Client: The target is a nucleotidyl transferase AbiEii/AbiGii toxin family protein from a Cyclobacteriaceae bacterium.

Target sequence: MSIFSLYHLEFLKALIQHGVKFLIIGGQAAIYYGVRRNTGDLDILVEPTRQNGEKLLLAFREMKLVVEDVKPEEFEQQLFLGLGFEPDAVDILSITPGVDFESAFRQSSVIEDSHVKLHIISLDDLIKNKEALNREGEKNLLDQYDVAVLRKINQQQK

Starting minibinder: QPPIPKDFIVFVRRAGNTPEEDVERRIRFLERVIESLKNPKNEEEKEILEYAKRNLEYYKRKLKRIRAAQ

The predicted pose of the binder on its target:
Amino acid sequence: MSIFSLYHLEFLKALIQHGVKFLIIGGQAAIYYGVRRNTGDLDILVEPTRQNGEKLLLAFREMKLVVEDVKPEEFEQQLFLGLGFEPDAVDILSITPGVDFESAFRQSSVIEDSHVKLHIISLDDLIKNKEALNREGEKNLLDQYDVAVLRKINQQQK
Amino acid sequence: QPPIPKDFIVFVRRAGNTPEEDVERRIRFLERVIESLKNPKNEEEKEILEYAKRNLEYYKRKLKRIRAAQ
């Protein structure tokens, strides 16, 4: 059974069809590793290159999305793109604290969901990422909760 | 078949912007989208126009809240 909504799965399939290189991070990754909660967001980290940015923007055009002005080169810098609102929000980052994309992609977990191959951030990198985040309010509390659970899961697997 | 669209607009945020700056940019962007689609040619453009108008109202209210909190 998929951990992704139908809407999120269609979005992910479109990225894959256009050759976009990305990692699943955030709450969906935490749920994959065993955190027992829901999330309303799909969080992805994209390879921070001009070429990957071009592919992503083409995918958005094919999905008939209107995109605020951004050039492919800007994906080499810290950039955040947002689509929608909870429960089906999609957040796309080029850079996130504690994670180097190339290294994280090599270490990623590969899963097959709904006939597509997906890369999920590793358990170790997910913990590093969430520990390096300093978000405000309820999001910070969720990050701390996730870290506590993930560290326990990680300890049990070793 | 195209994916089932739920949202029509992708917003961009860059490092270094304040929440007020981001919201102001989104308002200006939405105003441009609305102007460009003032005479929609098909149902898709009508849907995008309606969505942009609703988001504009949302972000205008958000801007008022941000400024009131100062």
């Amino acid at each position: 059974m998929s951990i992704f909504s139908l809407y999120h799965l269609e979005f992910l399939k479109a990225l894959i069809q256009h050759g976009v290189k990305f990692l699943i991070i955030g709450g969906q990754a935490a749920i994959y590793y065993g955190v027992r909660r829901n999330t309303g967001d799909l969080d992805i980290l994209v390879e921070p290159t001009r070429q990957n940015g071009e592919k992503l923007l083409l995918a958005f055009r094919e999905m008939k999305l209107v995109v605020e002005d951004v050039k492919p080169e800007e994906f080499e810098q810290q950039l955040f793109l947002g689509l929608g609102f909870e429960p089906d929000a999609v957040d796309i980052l080029s850079i996130t604290p504690g994670v180097d994309f190339e290294s994280a992609f090599r270490q990623s977990s590969v899963i097959e969901d709904s006939h597509v191959k997906l890369h999920i951030i590793s358990l170790d990198d997910l913990i590093k990422n969430k520990e390096a985040l300093n978000r405000e309010g309820e999001k910070n509390l969720l990050d701390q909760y996730d870290v506590a659970v993930l560290r326990k899961i990680n300890q049990q697997q070793k | 078949q195209p994916p089932i669209p739920k949202d029509f607009i992708v917003f961009v945020r860059r490092a270094g912007n304040t929440p007020e700056e981001d919201v102001e940019r989104r308002i200006r962007f939405l105003e441009r989208v609305i102007e460009s689609l003032k005479n929609p040619k098909n149902e898709e453009e009508k849907e995008i126009l309606e969505y942009a108008k609703r988001n504009l109202e949302y972000y205008k209210r958000k801007l008022k809240r941000i400024r009131a909190a100062q």

Consultant: All structures and binding effects here are computed rather than measured, so they may be mistaken.

Client: The first variant is F11N. The binder's F11 sits in its strand, making a backbone hydrogen bond to target G82. What happens?

Consultant: The predicted effect is neutral, so the starting design remains the incumbent, the best so far and the base for the next edit. N11 keeps the bond, and binder R26 gains a salt bridge to target E68. A bond between backbones needs no particular side chain, which may explain the tolerance.

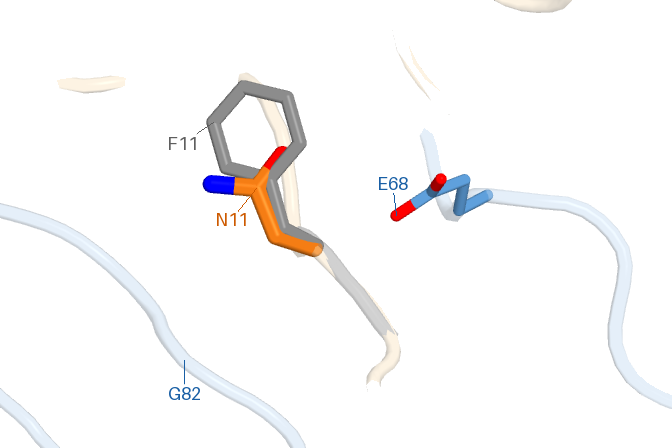
F11N near target E68 and G82, with the old side chain gray, the new one orange and target residues blue. Only one of the repeated predictions is pictured each time, with dashes for its possible hydrogen bonds; the description keeps to bonds found in a majority of the models.

Client: What about F29D with R32Q? In the binder's first helix, F29 rests against target V66, V67 and E68, while R32 forms a salt bridge with target D69.

Consultant: Together they are predicted to diminish binding sharply. The variant cannot be placed reliably on the target. Trading a ring for a negative charge and removing a positive one probably suits this acidic stretch poorly, though neither edit can be blamed alone.

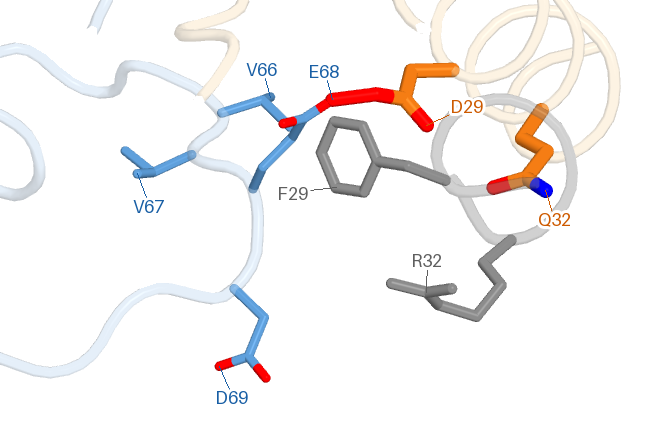
F29D and R32Q beside target V66, V67, E68 and D69.

Client: Next come D7F and V10N, in the loop before the strand. D7 touches target L83 and G84. V10 nestles among target F60, L65, V67, L81 and L83, with backbone bonds to V66 and E68.

Consultant: The predicted effect is strongly negative, and no dependable bound arrangement emerges. Burying polar asparagine in a hydrophobic pocket is a likely cause, but D7F could contribute.

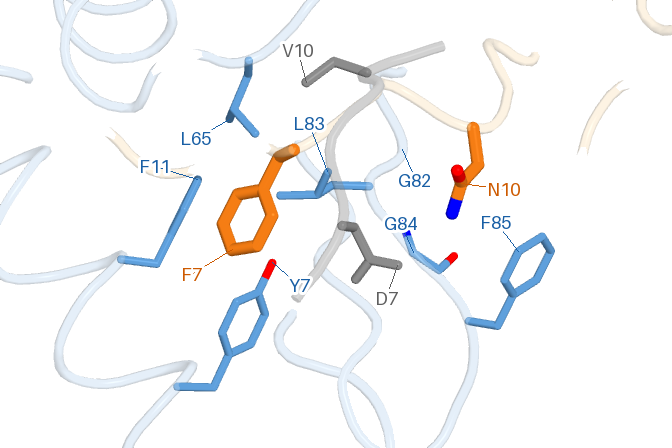
V10N and D7F overlaid on the earlier design's pose, near target L65, L83 and G84.

Client: Suppose D7, lying against target L83 and G84, gets D7L, and F11N returns opposite target G82?

Consultant: Predicted binding is about unchanged. L7 touches only target L83, N11 holds the backbone bond, and binder R26 meets target E68 with packing and a salt bridge. The aspartate's charge seems dispensable.

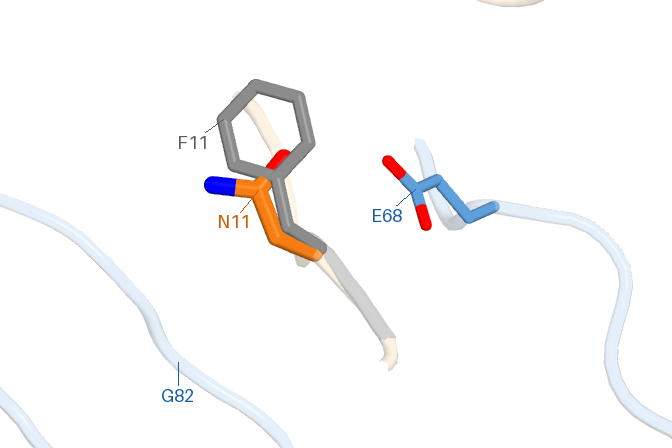
The F11N edit of this pair, with target E68 and G82.

Client: And F11Y, at that same strand position whose backbone pairs with target G82?

Consultant: It is predicted to boost binding, and this variant becomes the incumbent. Tyrosine keeps the ring and adds a hydroxyl, yet Y11 shows just the same backbone bond, so the contacts don't explain the gain.

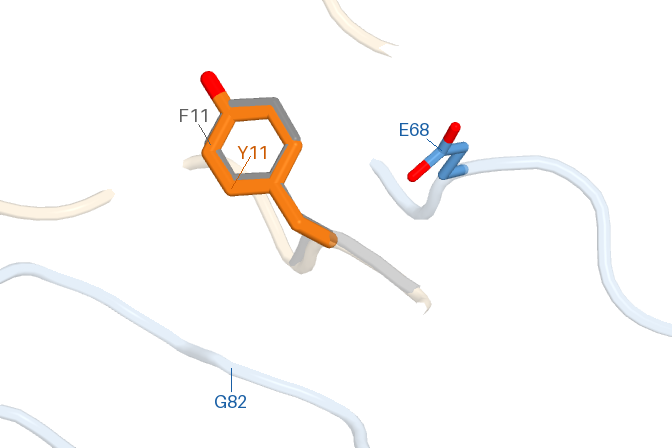
F11Y alongside target E68 and G82.

Client: With Y11 carried forward, how do P2V and N55W fare? P2, in the binder's opening loop, grazes target E10, and N55, in its second helix, only brushes target F85.

Consultant: Their predicted effect is negative. V2 now sits against target E10, W55 against F85, and binder V12 reaches target L81. The added contact doesn't account for the loss, and the two edits can't be separated.

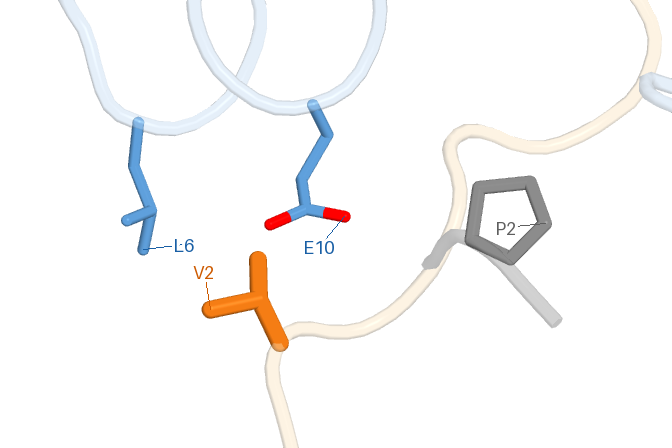
P2V near target L6 and E10, with the old binder superimposed on the new pose.

Client: What does A15V do? The binder's A15 lies in the loop after the strand, against target Q78.

Consultant: It is predicted to diminish binding greatly. No trustworthy placement is found, so the new contacts are unknown. Branched valine may be too bulky for this spot, or may disfavor the shape the loop needs.

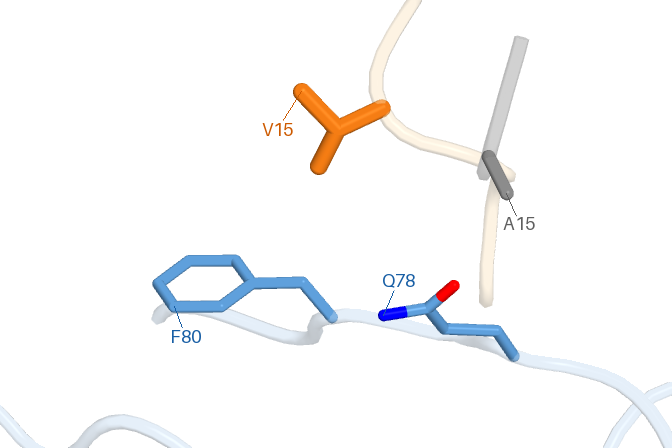
A15V laid onto the earlier design's pose, beside target Q78 and F80.

Client: Now D7Y with R13A. D7 contacts target L83 and G84, while R13, in the strand, leans on target F80 and bonds to its backbone.

Consultant: The predicted effect is neutral, and the incumbent stays. The new tyrosine spreads across target Y7, F11, L83, G84, D88 and V90, and hydrogen bonds to the D88 backbone. Binder A13 retains both kinds of contact with F80. Either each edit matters little, or they offset each other.

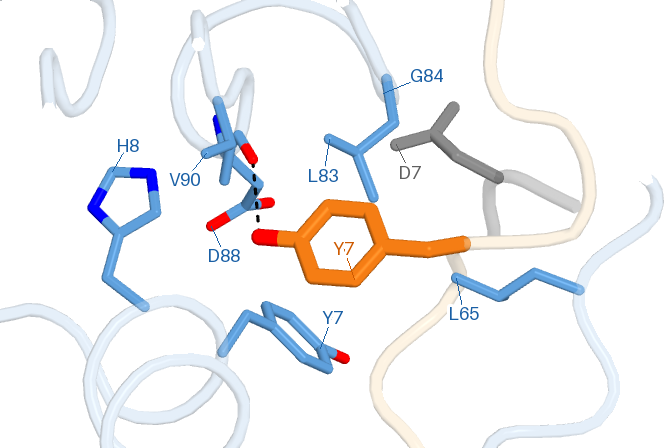
The D7Y edit of this pair among target Y7, L83, G84, D88 and V90.

Client: How about Y51M? In the binder's second helix, Y51 only skims target G84 and F85.

Consultant: That edit is predicted to diminish binding. M51 has no lasting contact with the target. The ring's light touch may matter, or it may help hold the binder's own fold in shape.

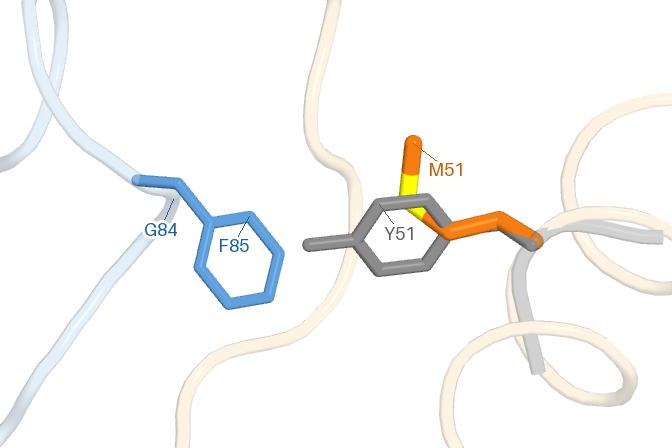
Y51M next to target G84 and F85.

Client: What if D7Y comes alone, replacing the aspartate against target L83 and G84?

Consultant: Binding is predicted to stay about level, so the edit isn't kept. The tyrosine makes the same broad contacts and the bond to target D88, while binder K6 settles against D88 and binder Y51 against target F85. Covering more of this patch apparently brings little net benefit, which also suggests R13A cost little in the earlier pair.

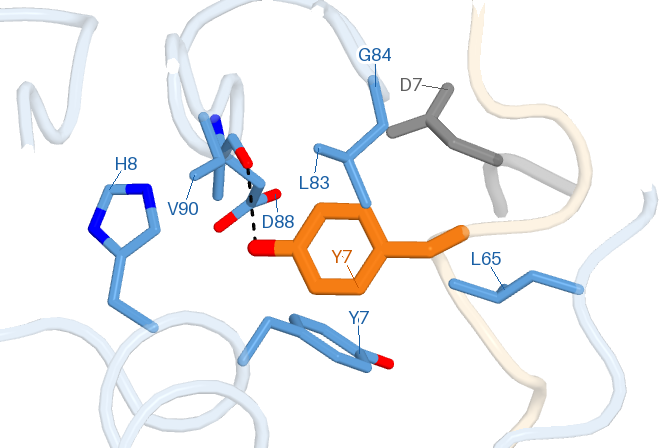
D7Y alone among target Y7, L83, G84, D88 and V90.

Client: Consider V10A, trimming the valine that sits among target F60, L65, V67, L81 and L83.

Consultant: Here the predicted effect is severely negative. A10 keeps the backbone bonds to target V66 and E68, but of the pocket residues it touches only V67. Binder V12 picks up target L81 without making up the loss. Since the backbone pairing survives, the likely cost is leaving the hydrophobic pocket underfilled.

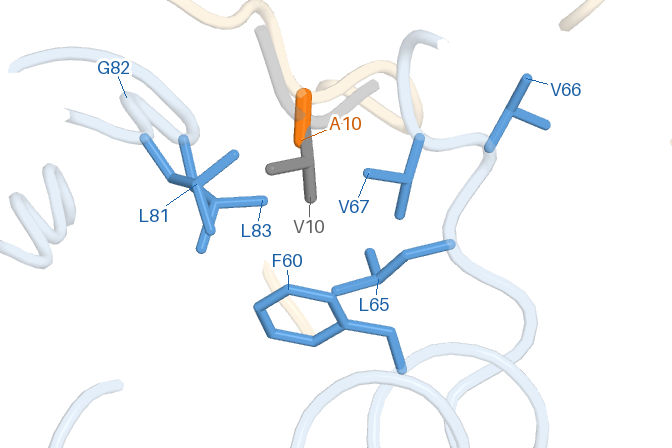
V10A amid target F60, L65, V67, L81 and L83.

Client: And R25F? In the incumbent, R25 reaches from the first helix to form a salt bridge with target E68.

Consultant: The swap is predicted to diminish binding. F25 still lies against E68, but the salt bridge is gone. An uncharged ring is presumably a poorer partner for a carboxylate than arginine is.

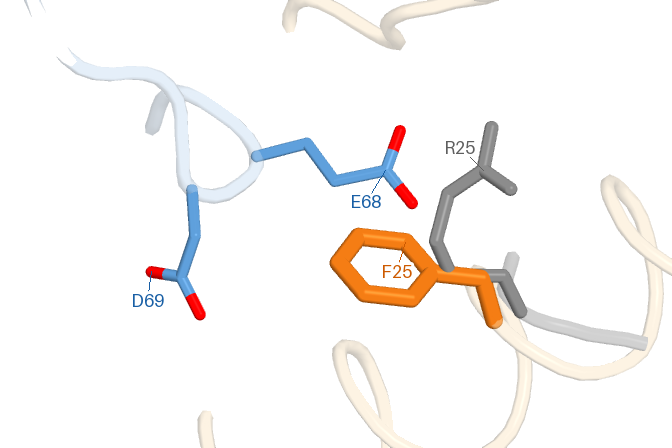
R25F facing target E68 and D69.

Client: Then Y11G with Y51P. The binder's Y11 pairs with the backbone of target G82, and Y51 lightly meets target G84 and F85.

Consultant: For this pair the predicted effect is negative. G11 keeps its bond, P51 has no stable target contact, and binder I9 gains contact with target V66. Glycine can loosen a strand and proline can disrupt a helix, so either might be responsible.

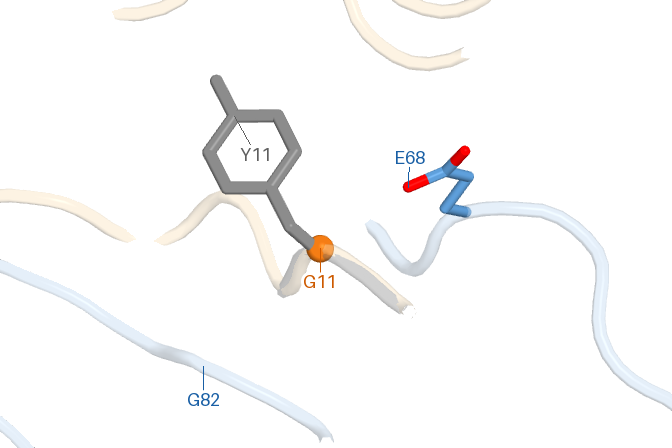
The Y11G edit of this pair, near target E68 and G82.

Client: What about R14N? From the strand, R14 forms a salt bridge with target E74, hydrogen bonds to the backbone of D69 and touches L79.

Consultant: It is predicted to diminish binding substantially. N14 loses those contacts and rests on target F80 instead. Binder V12 also loses target V70, although binder R13 gains a salt bridge to target D91. Asparagine probably lacks both the reach and the charge to secure this end of the strand.

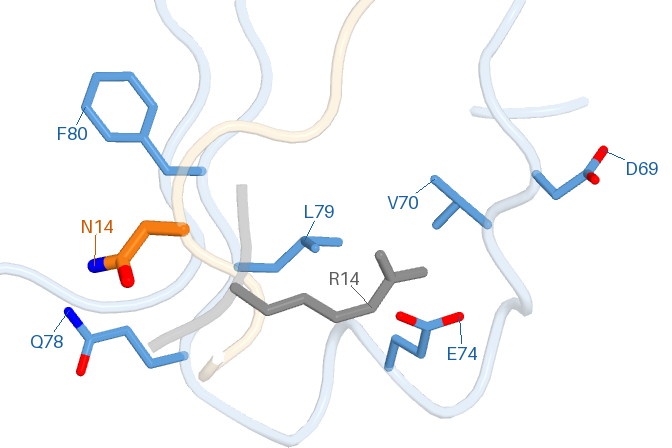
R14N with target D69, V70, E74, L79 and F80.

Client: How does Y11L fare, replacing the tyrosine whose backbone bonds to target G82?

Consultant: The predicted effect is strongly negative. L11 keeps that bond, binder D7 gains a hydrogen bond to target Y7, and binder Y51 presses on target F85. These contacts leave the drop unexplained. Losing the ring can't be the whole story, since asparagine matched phenylalanine here.

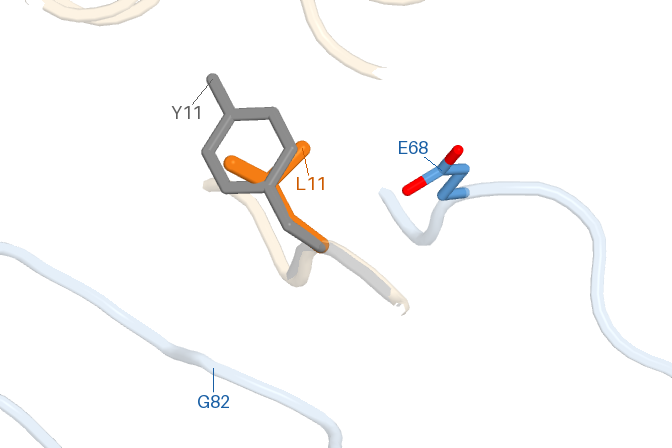
Y11L near target E68 and G82.

Client: Take F8W with K64E. The binder's F8, in the loop, makes a backbone bond to target V66. Its K64, in the second helix, has no consistent target contact.

Consultant: The predicted effect is positive, and both edits join Y11 in the new incumbent. W8 keeps the backbone bond, and E64 likewise has no regular partner on the target. The contacts reveal no cause. Effects within the binder are possible, but neither edit can take the credit alone.

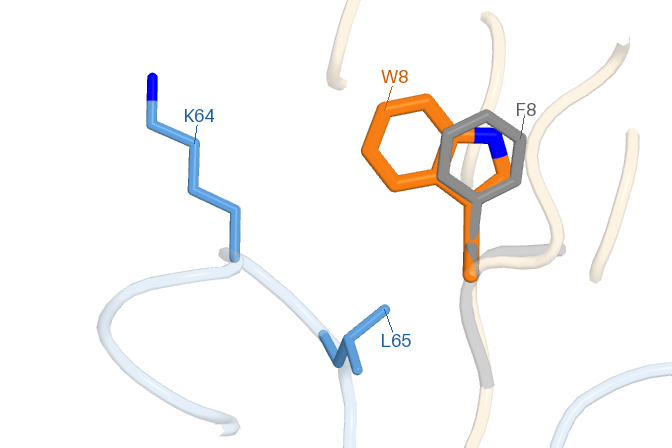
F8W beside target K64 and L65.

Client: And P2L? In this incumbent, the loop residue P2 makes no persistent contact with the target.

Consultant: Predicted binding hardly moves, so proline stays. Binder L2 and I4 both come to rest on target L6. Hydrophobic contact from a probably flexible tail may be worth little.

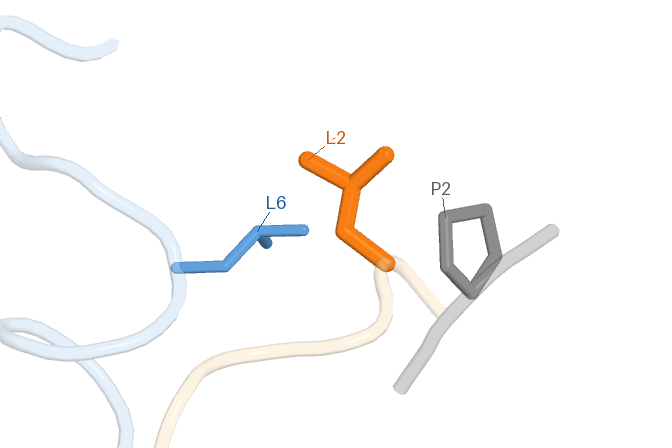
P2L by target L6, with the old binder superimposed on the new pose.

Client: What does R13A do by itself? R13 still lies against target F80 and bonds to its backbone.

Consultant: On this incumbent it is predicted to diminish binding. A13 keeps both interactions, and binder V12 adds target L81. Alanine may cover the F80 ring less fully, but the edit was tolerated alongside D7Y on the earlier incumbent, so its cost seems to depend on the surrounding sequence.

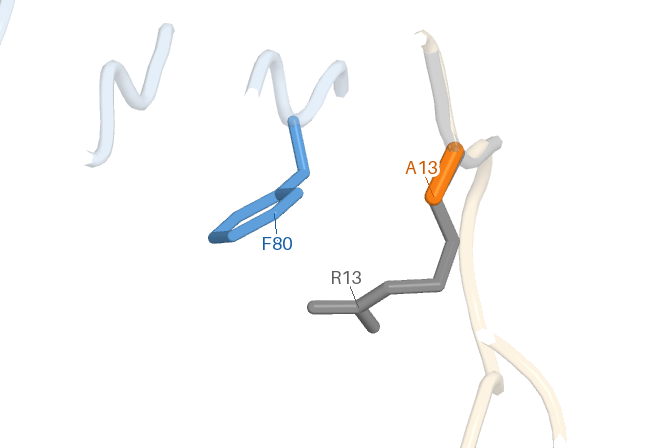
R13A against target F80.

Client: Which design is best overall?

Consultant: The one carrying F8W, F11Y and K64E, which together are predicted to boost binding greatly over the start. Its interface is modelled with confidence.

Final sequence: QPPIPKDWIVYVRRAGNTPEEDVERRIRFLERVIESLKNPKNEEEKEILEYAKRNLEYYKRKLERIRAAQ

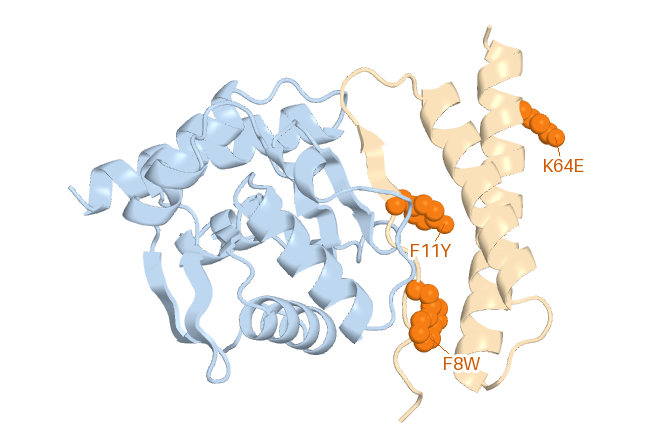
The whole final complex, with the target pale blue, the binder pale orange and side chains that differ from the start as orange spheres.

Client: So what does this target want from a binder?

Consultant: The predictions favor an extended binder segment whose backbone pairs with target V66 and E68 on one side and F80 and G82 on the other. Along it, they favor a hydrophobic side chain like valine at position 10, filling the pocket of target F60, L65, V67, L81 and L83. Position 14 does best with a long, positive arginine reaching target E74 and D69, and position 15 with small alanine beside target Q78. Tyrosine is the best residue tried at 11, and arginine is the safer choice at 13.

In the binder's helices, they favor R25 opposite target E68 and Y51 near target F85. Binder F29 and R32, which cover target V66 through D69, are supported only as a pair, as are binder W8 and E64.

They argue against shrinking V10 or R14, enlarging A15 to valine, putting leucine at 11, or removing positive charge opposite the target's acidic residues. Extra contact from binder positions 2 and 7 brings no predicted gain, so preserving the central fit looks more valuable than widening the interface.